Side chain by side chain: a minibinder for a Saccharopolyspora solute-binding protein

The target is a family 3 extracellular solute-binding protein from Saccharopolyspora: MRIRALVALVSVAAVLSGCGQDAPPGSNALPPPNLPAPTTPAPSSPAPSVGDSVELDTSPTIERIKQRRQLLVGVRVDAPQFVTRDPAGEYQGFDVEIARDLAKRIGLAPTQVQYRRLPSTLLLDAVASGNVDVLLGGTADSPQLAAVGPYVVTDSKRYVLIKSDDKKLAEQLQQMLDAAVADGSWQRAYDATLRPAGINARPH

The starting design is a helical minibinder of 84 residues: SFVMLRLALAIAASDQEDDEEYFVLMMRNEYERYLGRVARGEPPGTGREGRRTQAVYEWFAANRRLSDREIVRRLKPFMRELLQ

The site combines the target's positively charged R85, R116 and R117 with a nonpolar patch around P119 and L122, the acidic D125 and a loop carrying N131. The binder's first helix sets V3 and R6 against target D125, and L7 and A10 against target L122. A loop and the second helix cover the arginines and reach across to N131. Every structure and binding verdict here comes from computation, not measurement.

Each step makes one substitution in the parent sequence, meaning the best design so far.

When F23K is introduced into the starting design, predicted binding weakens. Binder F23, on the second helix, rests against target P119 and L122, while the lysine variant cannot be placed reliably. A charged side chain probably suits this nonpolar patch poorly, and F23 stays.

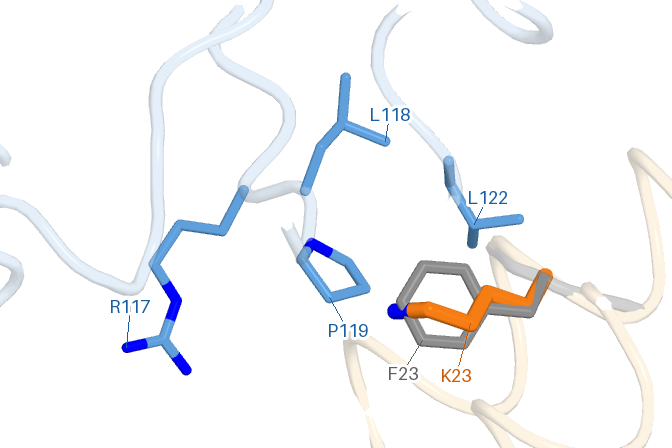
F23K on the earlier pose, with the old side chain gray, the new one orange and target R117, L118, P119 and L122 blue. Dashes in these pictures mark polar contacts in a single prediction; the discussion ignores those that don't recur across predictions.

Swapping in Y22E is expected to give a weaker binder. On the second helix, the tyrosine lies against target R116 and hydrogen bonds to the backbone of N131. Glutamate yields no dependable pose, suggesting that a negative charge near the arginine cannot replace the ring. The substitution is dropped.

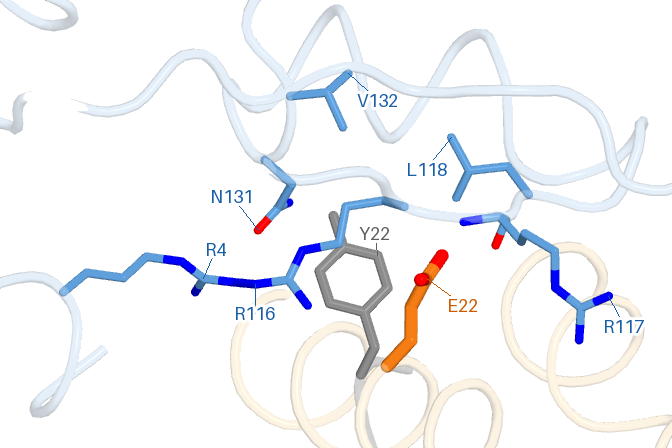
Y22E on the earlier pose, near target R116, L118 and N131.

The next step is D18E, and the computed verdict is stabilizing for binding. Both acids form a salt bridge from the second helix to target R85. The binder's pose shifts, but the contacts alone do not explain the gain. E18 joins the parent sequence.

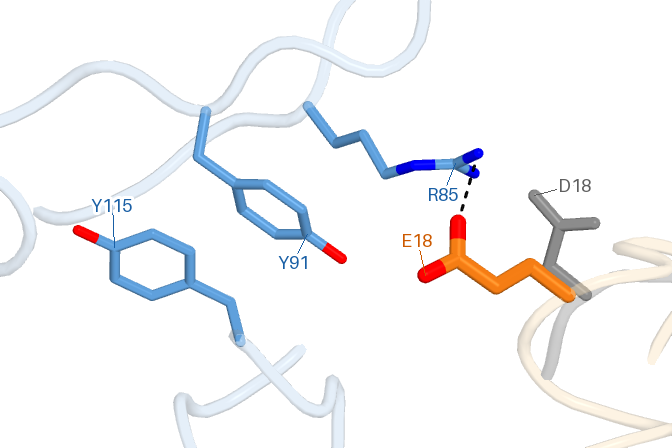
D18E beside target R85, Y91 and Y115.

Swapped into the parent sequence, Q16D greatly boosts predicted binding. In the shifted pose, this loop glutamine only grazes target R85, whereas aspartate forms a salt bridge with it. Binder E18 also gains a hydrogen bond to target Y91, and binder R6 loses one to the backbone of target T121. The new charge pairing is the likeliest source of the gain, and D16 is carried forward.

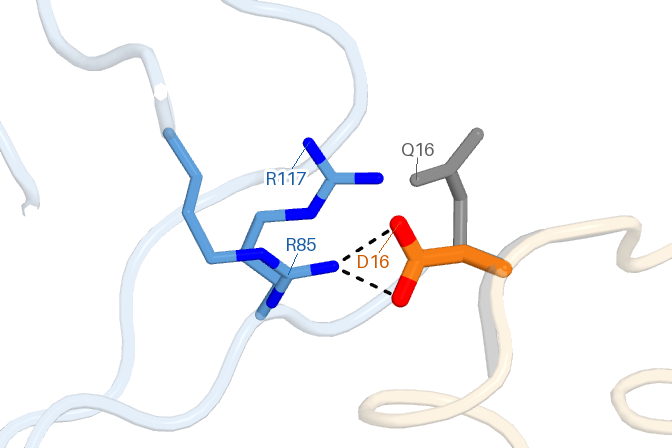
Q16D with target R85 and R117, the old binder laid onto the new pose.

F23G makes a far worse binder in the prediction. Glycine removes the ring that covers target P119 and L122, and no trustworthy pose remains. Its flexibility may also loosen the helix. The parent sequence keeps F23.

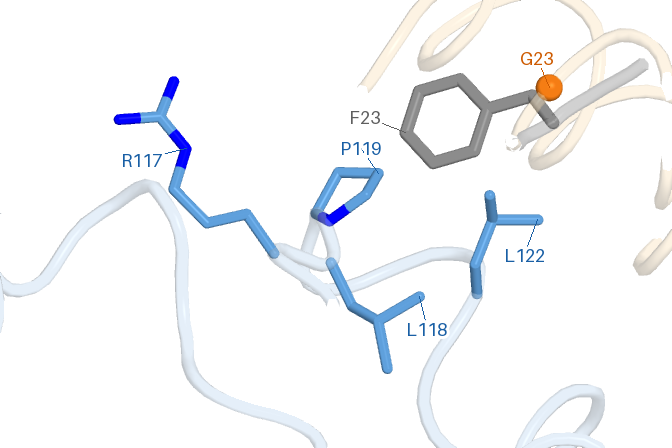
F23G on the earlier pose, facing target P119 and L122.

I'd call V3R a heavy loser for predicted binding. The first-helix valine sits against target D125, so arginine might seem to offer a salt bridge, yet the variant finds no convincing placement. The long side chain may simply not fit, and V3 stays.

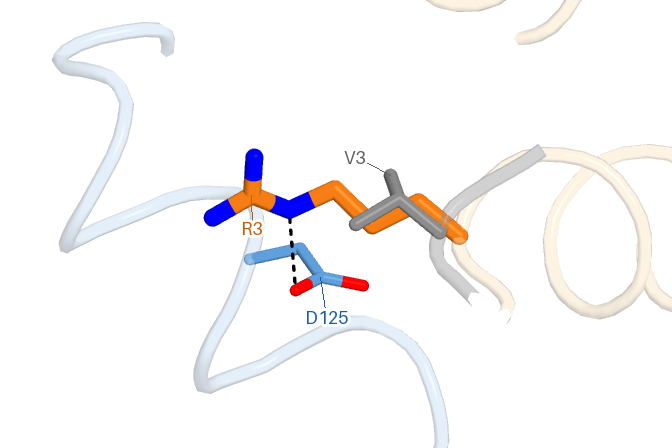
V3R next to target D125.

When D16G is introduced, modelled binding falls sharply. Glycine cannot make the loop's salt bridge to target R85, and the pose becomes uncertain. Together with the glutamine result, this points to the value of a negative charge here, though extra loop flexibility could contribute. D16 remains.

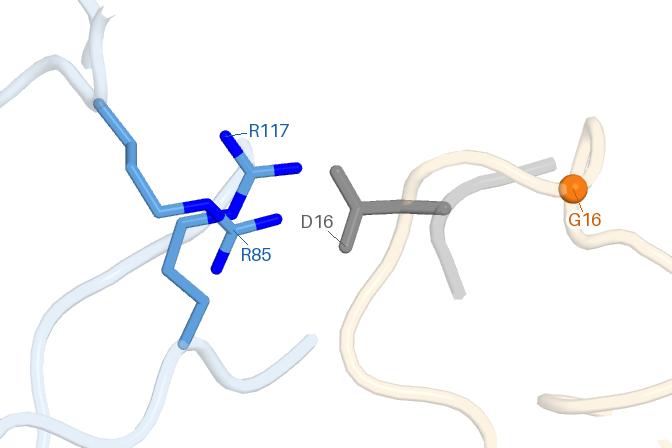
D16G on the earlier pose, with target R85 and R117.

Swapping in Y22F is expected to give a much stronger binder. Removing the hydroxyl gives up the hydrogen bond to the backbone of target N131, but the ring keeps its contact with R116 and now packs against L118 and N131 too. Binder M26 also gains contact with target D125. A fully nonpolar ring seems to settle better here, outweighing the lost bond. F22 enters the parent sequence.

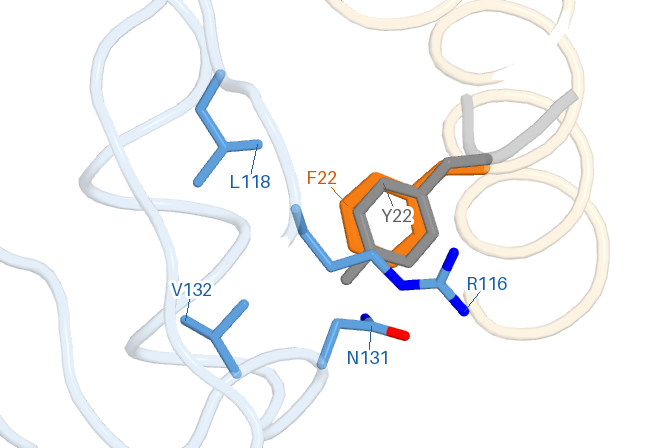
Y22F among target R116, L118, N131 and V132.

For F23Y, the computed verdict is neutral. Tyrosine preserves the packing against target P119 and L122 and adds a hydrogen bond to the backbone of R117. The ring appears to be what matters, since the added bond brings no clear benefit. F23 is retained.

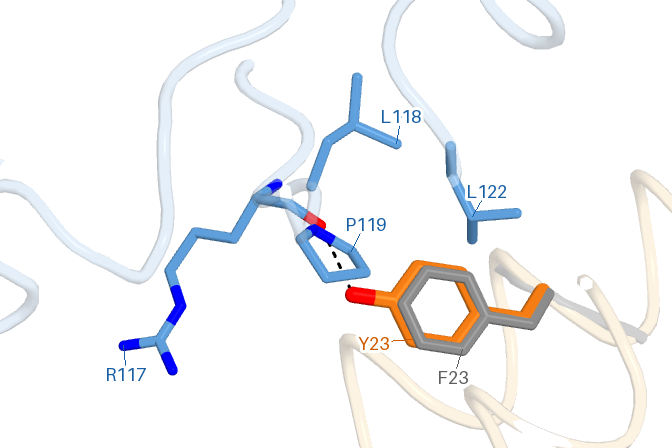
F23Y against target R117, L118, P119 and L122.

Swapped into the parent sequence, R6K leaves predicted binding about the same. Lysine keeps the first helix's salt bridge to target D125 and adds a hydrogen bond to the backbone of T121. Meanwhile, binder A10 and M26 lose their packing against target L122 and D125, respectively. Either positive residue seems to serve, and R6 stays.

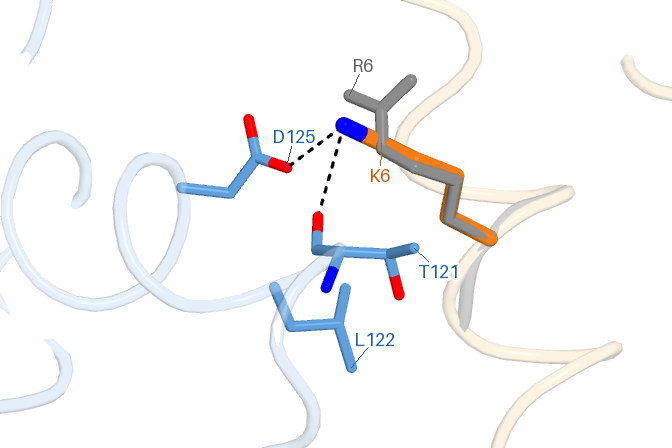
R6K with target T121, L122 and D125, the old binder laid onto the new pose.

F22L gives a far worse predicted binder. Phenylalanine contacts target R116, L118 and N131, but with leucine the complex has no reliable arrangement. Being nonpolar is apparently not enough, and the position seems to need a broad, flat ring. F22 is kept.

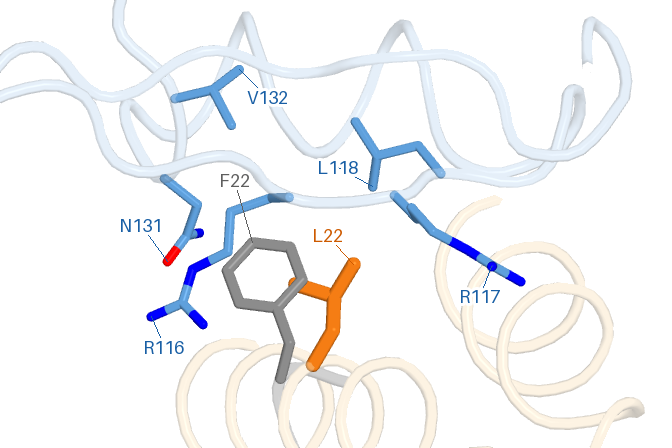
F22L on the earlier pose, near target R116, L118 and N131.

I'd call E18A neutral for modelled binding. Alanine gives up the salt bridge to target R85 and the hydrogen bond to Y91, and only brushes R85. Binder D16 picks up a salt bridge to target R117, which may compensate. The parent sequence is unchanged.

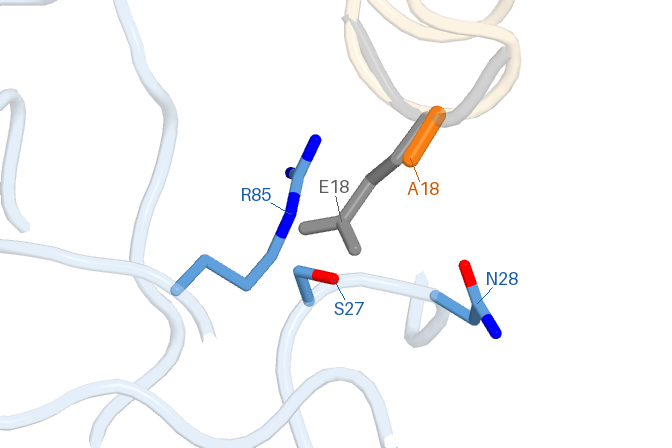
E18A with target S27, N28 and R85, the old binder laid onto the new pose.

When M26H is introduced, predicted binding weakens. Histidine keeps this second-helix position's packing against target D125, A126 and N131, and adds a hydrogen bond to D125. Around it, however, the contacts rearrange. Binder R33 replaces R6 as the salt bridge partner of target D125, binder E30 brings a like charge close to that acid, and binder A10 leaves target L122. These costs may outweigh the gains, which include a bridge from binder D16 to target R117. M26 stays.

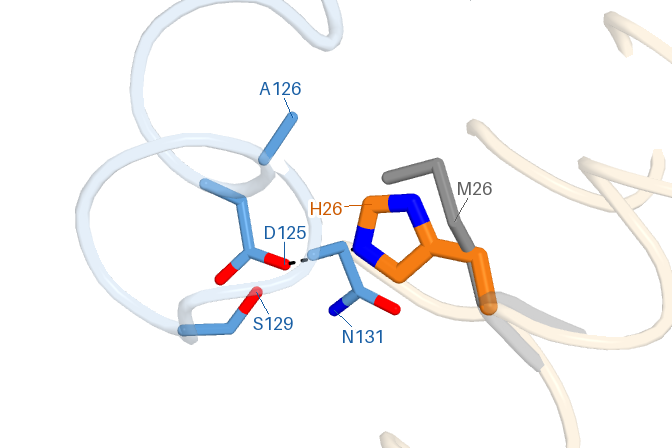
M26H with target D125, A126, S129 and N131, the old binder laid onto the new pose.

Swapping in E18K is expected to leave an about equally good binder. Lysine loses glutamate's bonds to target R85 and Y91 and hardly meets R85, while binder D16 again pairs with target R117. Even charge reversal is tolerated, so with D16 present, an acid at binder position 18 looks dispensable. E18 is retained.

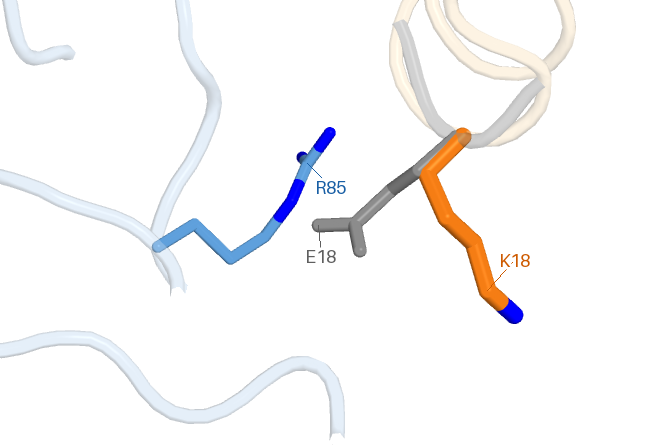
E18K with target R85, the old binder laid onto the new pose.

For D19Q, the computed verdict is destabilizing for binding. This second-helix aspartate forms salt bridges with target R85 and R117, whereas glutamine offers a hydrogen bond to the R117 backbone. Binder A10 also loses target L122. New links from binder D16 to target R117 and from binder R6 to the target's T121 backbone apparently cannot make up for the missing charge, so D19 stays.

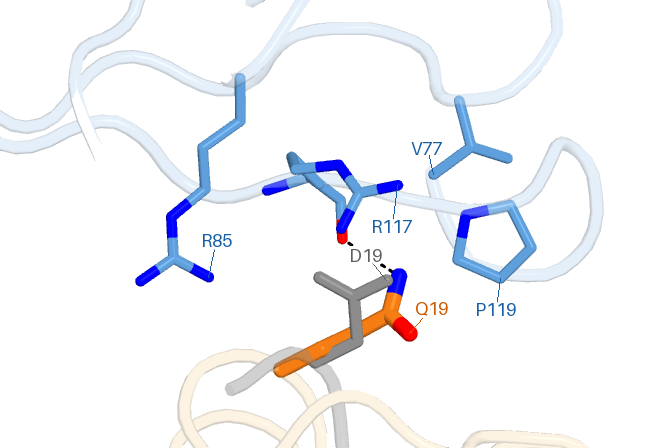
D19Q among target V77, R85, R117 and P119.

Swapped into the parent sequence, L7V makes little difference to predicted binding. The first-helix leucine packs against target L122, which the shorter valine scarcely reaches. This contact seems to contribute little, and L7 is left in place.

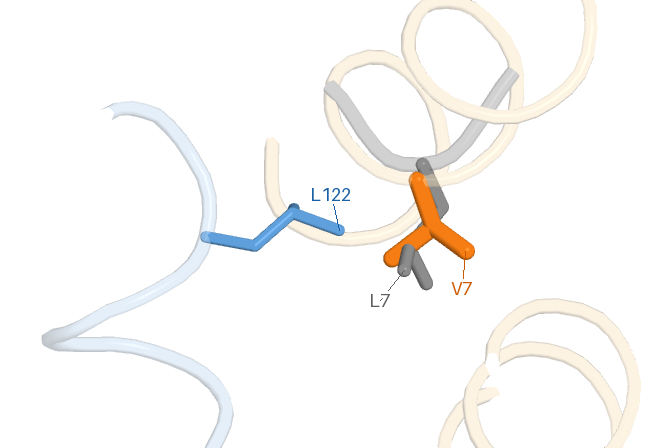
L7V opposite target L122.

D19Y makes a much worse binder in the prediction. Tyrosine lies against target V77, R117 and P119 but forfeits the salt bridges to R85 and R117. As with glutamine, binder D16 pairs with target R117 and binder A10 loses target L122. Added packing seems a poor substitute for charge here, and D19 is kept.

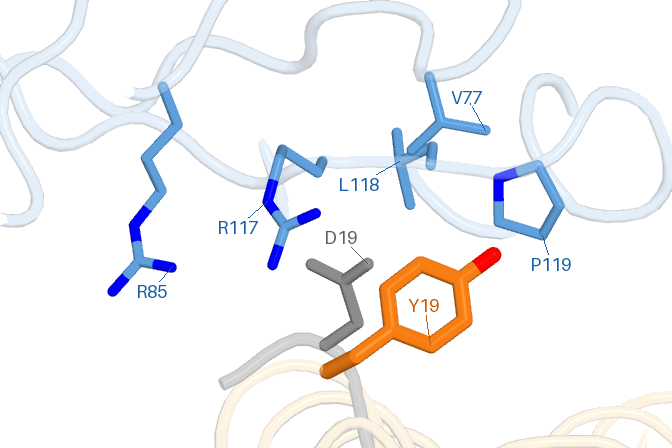
D19Y among target V77, R85, R117 and P119.

I'd call A62V neutral for computed binding. Neither side chain, on the binder's third helix, makes lasting contact with the target, which probably explains the indifference. A62 stays.

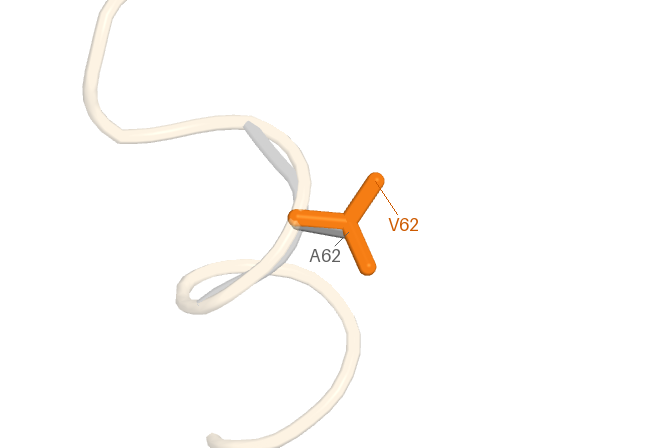
A62V, the old binder laid onto the new pose, with no target residue close enough to draw.

The best design overall carries D18E, Q16D and Y22F. It has a confidently modelled interface and is predicted to bind far better than the start.

Its sequence is: SFVMLRLALAIAASDDEEDEEFFVLMMRNEYERYLGRVARGEPPGTGREGRRTQAVYEWFAANRRLSDREIVRRLKPFMRELLQ

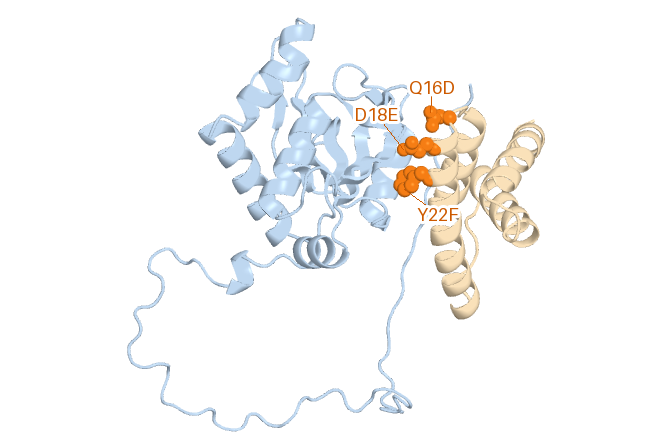
The final complex, with the target pale blue, the binder pale orange and the side chains of binder D16, E18 and F22 as orange spheres.

The predictions favor a binder that meets the target's R85 and R117 with negative charge, supplied by aspartates at binder positions 16 and 19. Beside them, they favor aromatic rings: phenylalanine at 22 against target R116, L118 and N131, and phenylalanine or tyrosine at 23 over target P119 and L122. Around target D125, they favor a compact valine at binder position 3 and methionine over histidine at 26, while either arginine or lysine serves at 6.

Binder positions 7 and 62 tolerate valine, and 18 accepts alanine or lysine once the rest of this interface is in place. The changes to avoid, by these predictions, are removing the acid at 16 or 19, removing the ring at 22 or 23, and putting a long, charged arginine at 3.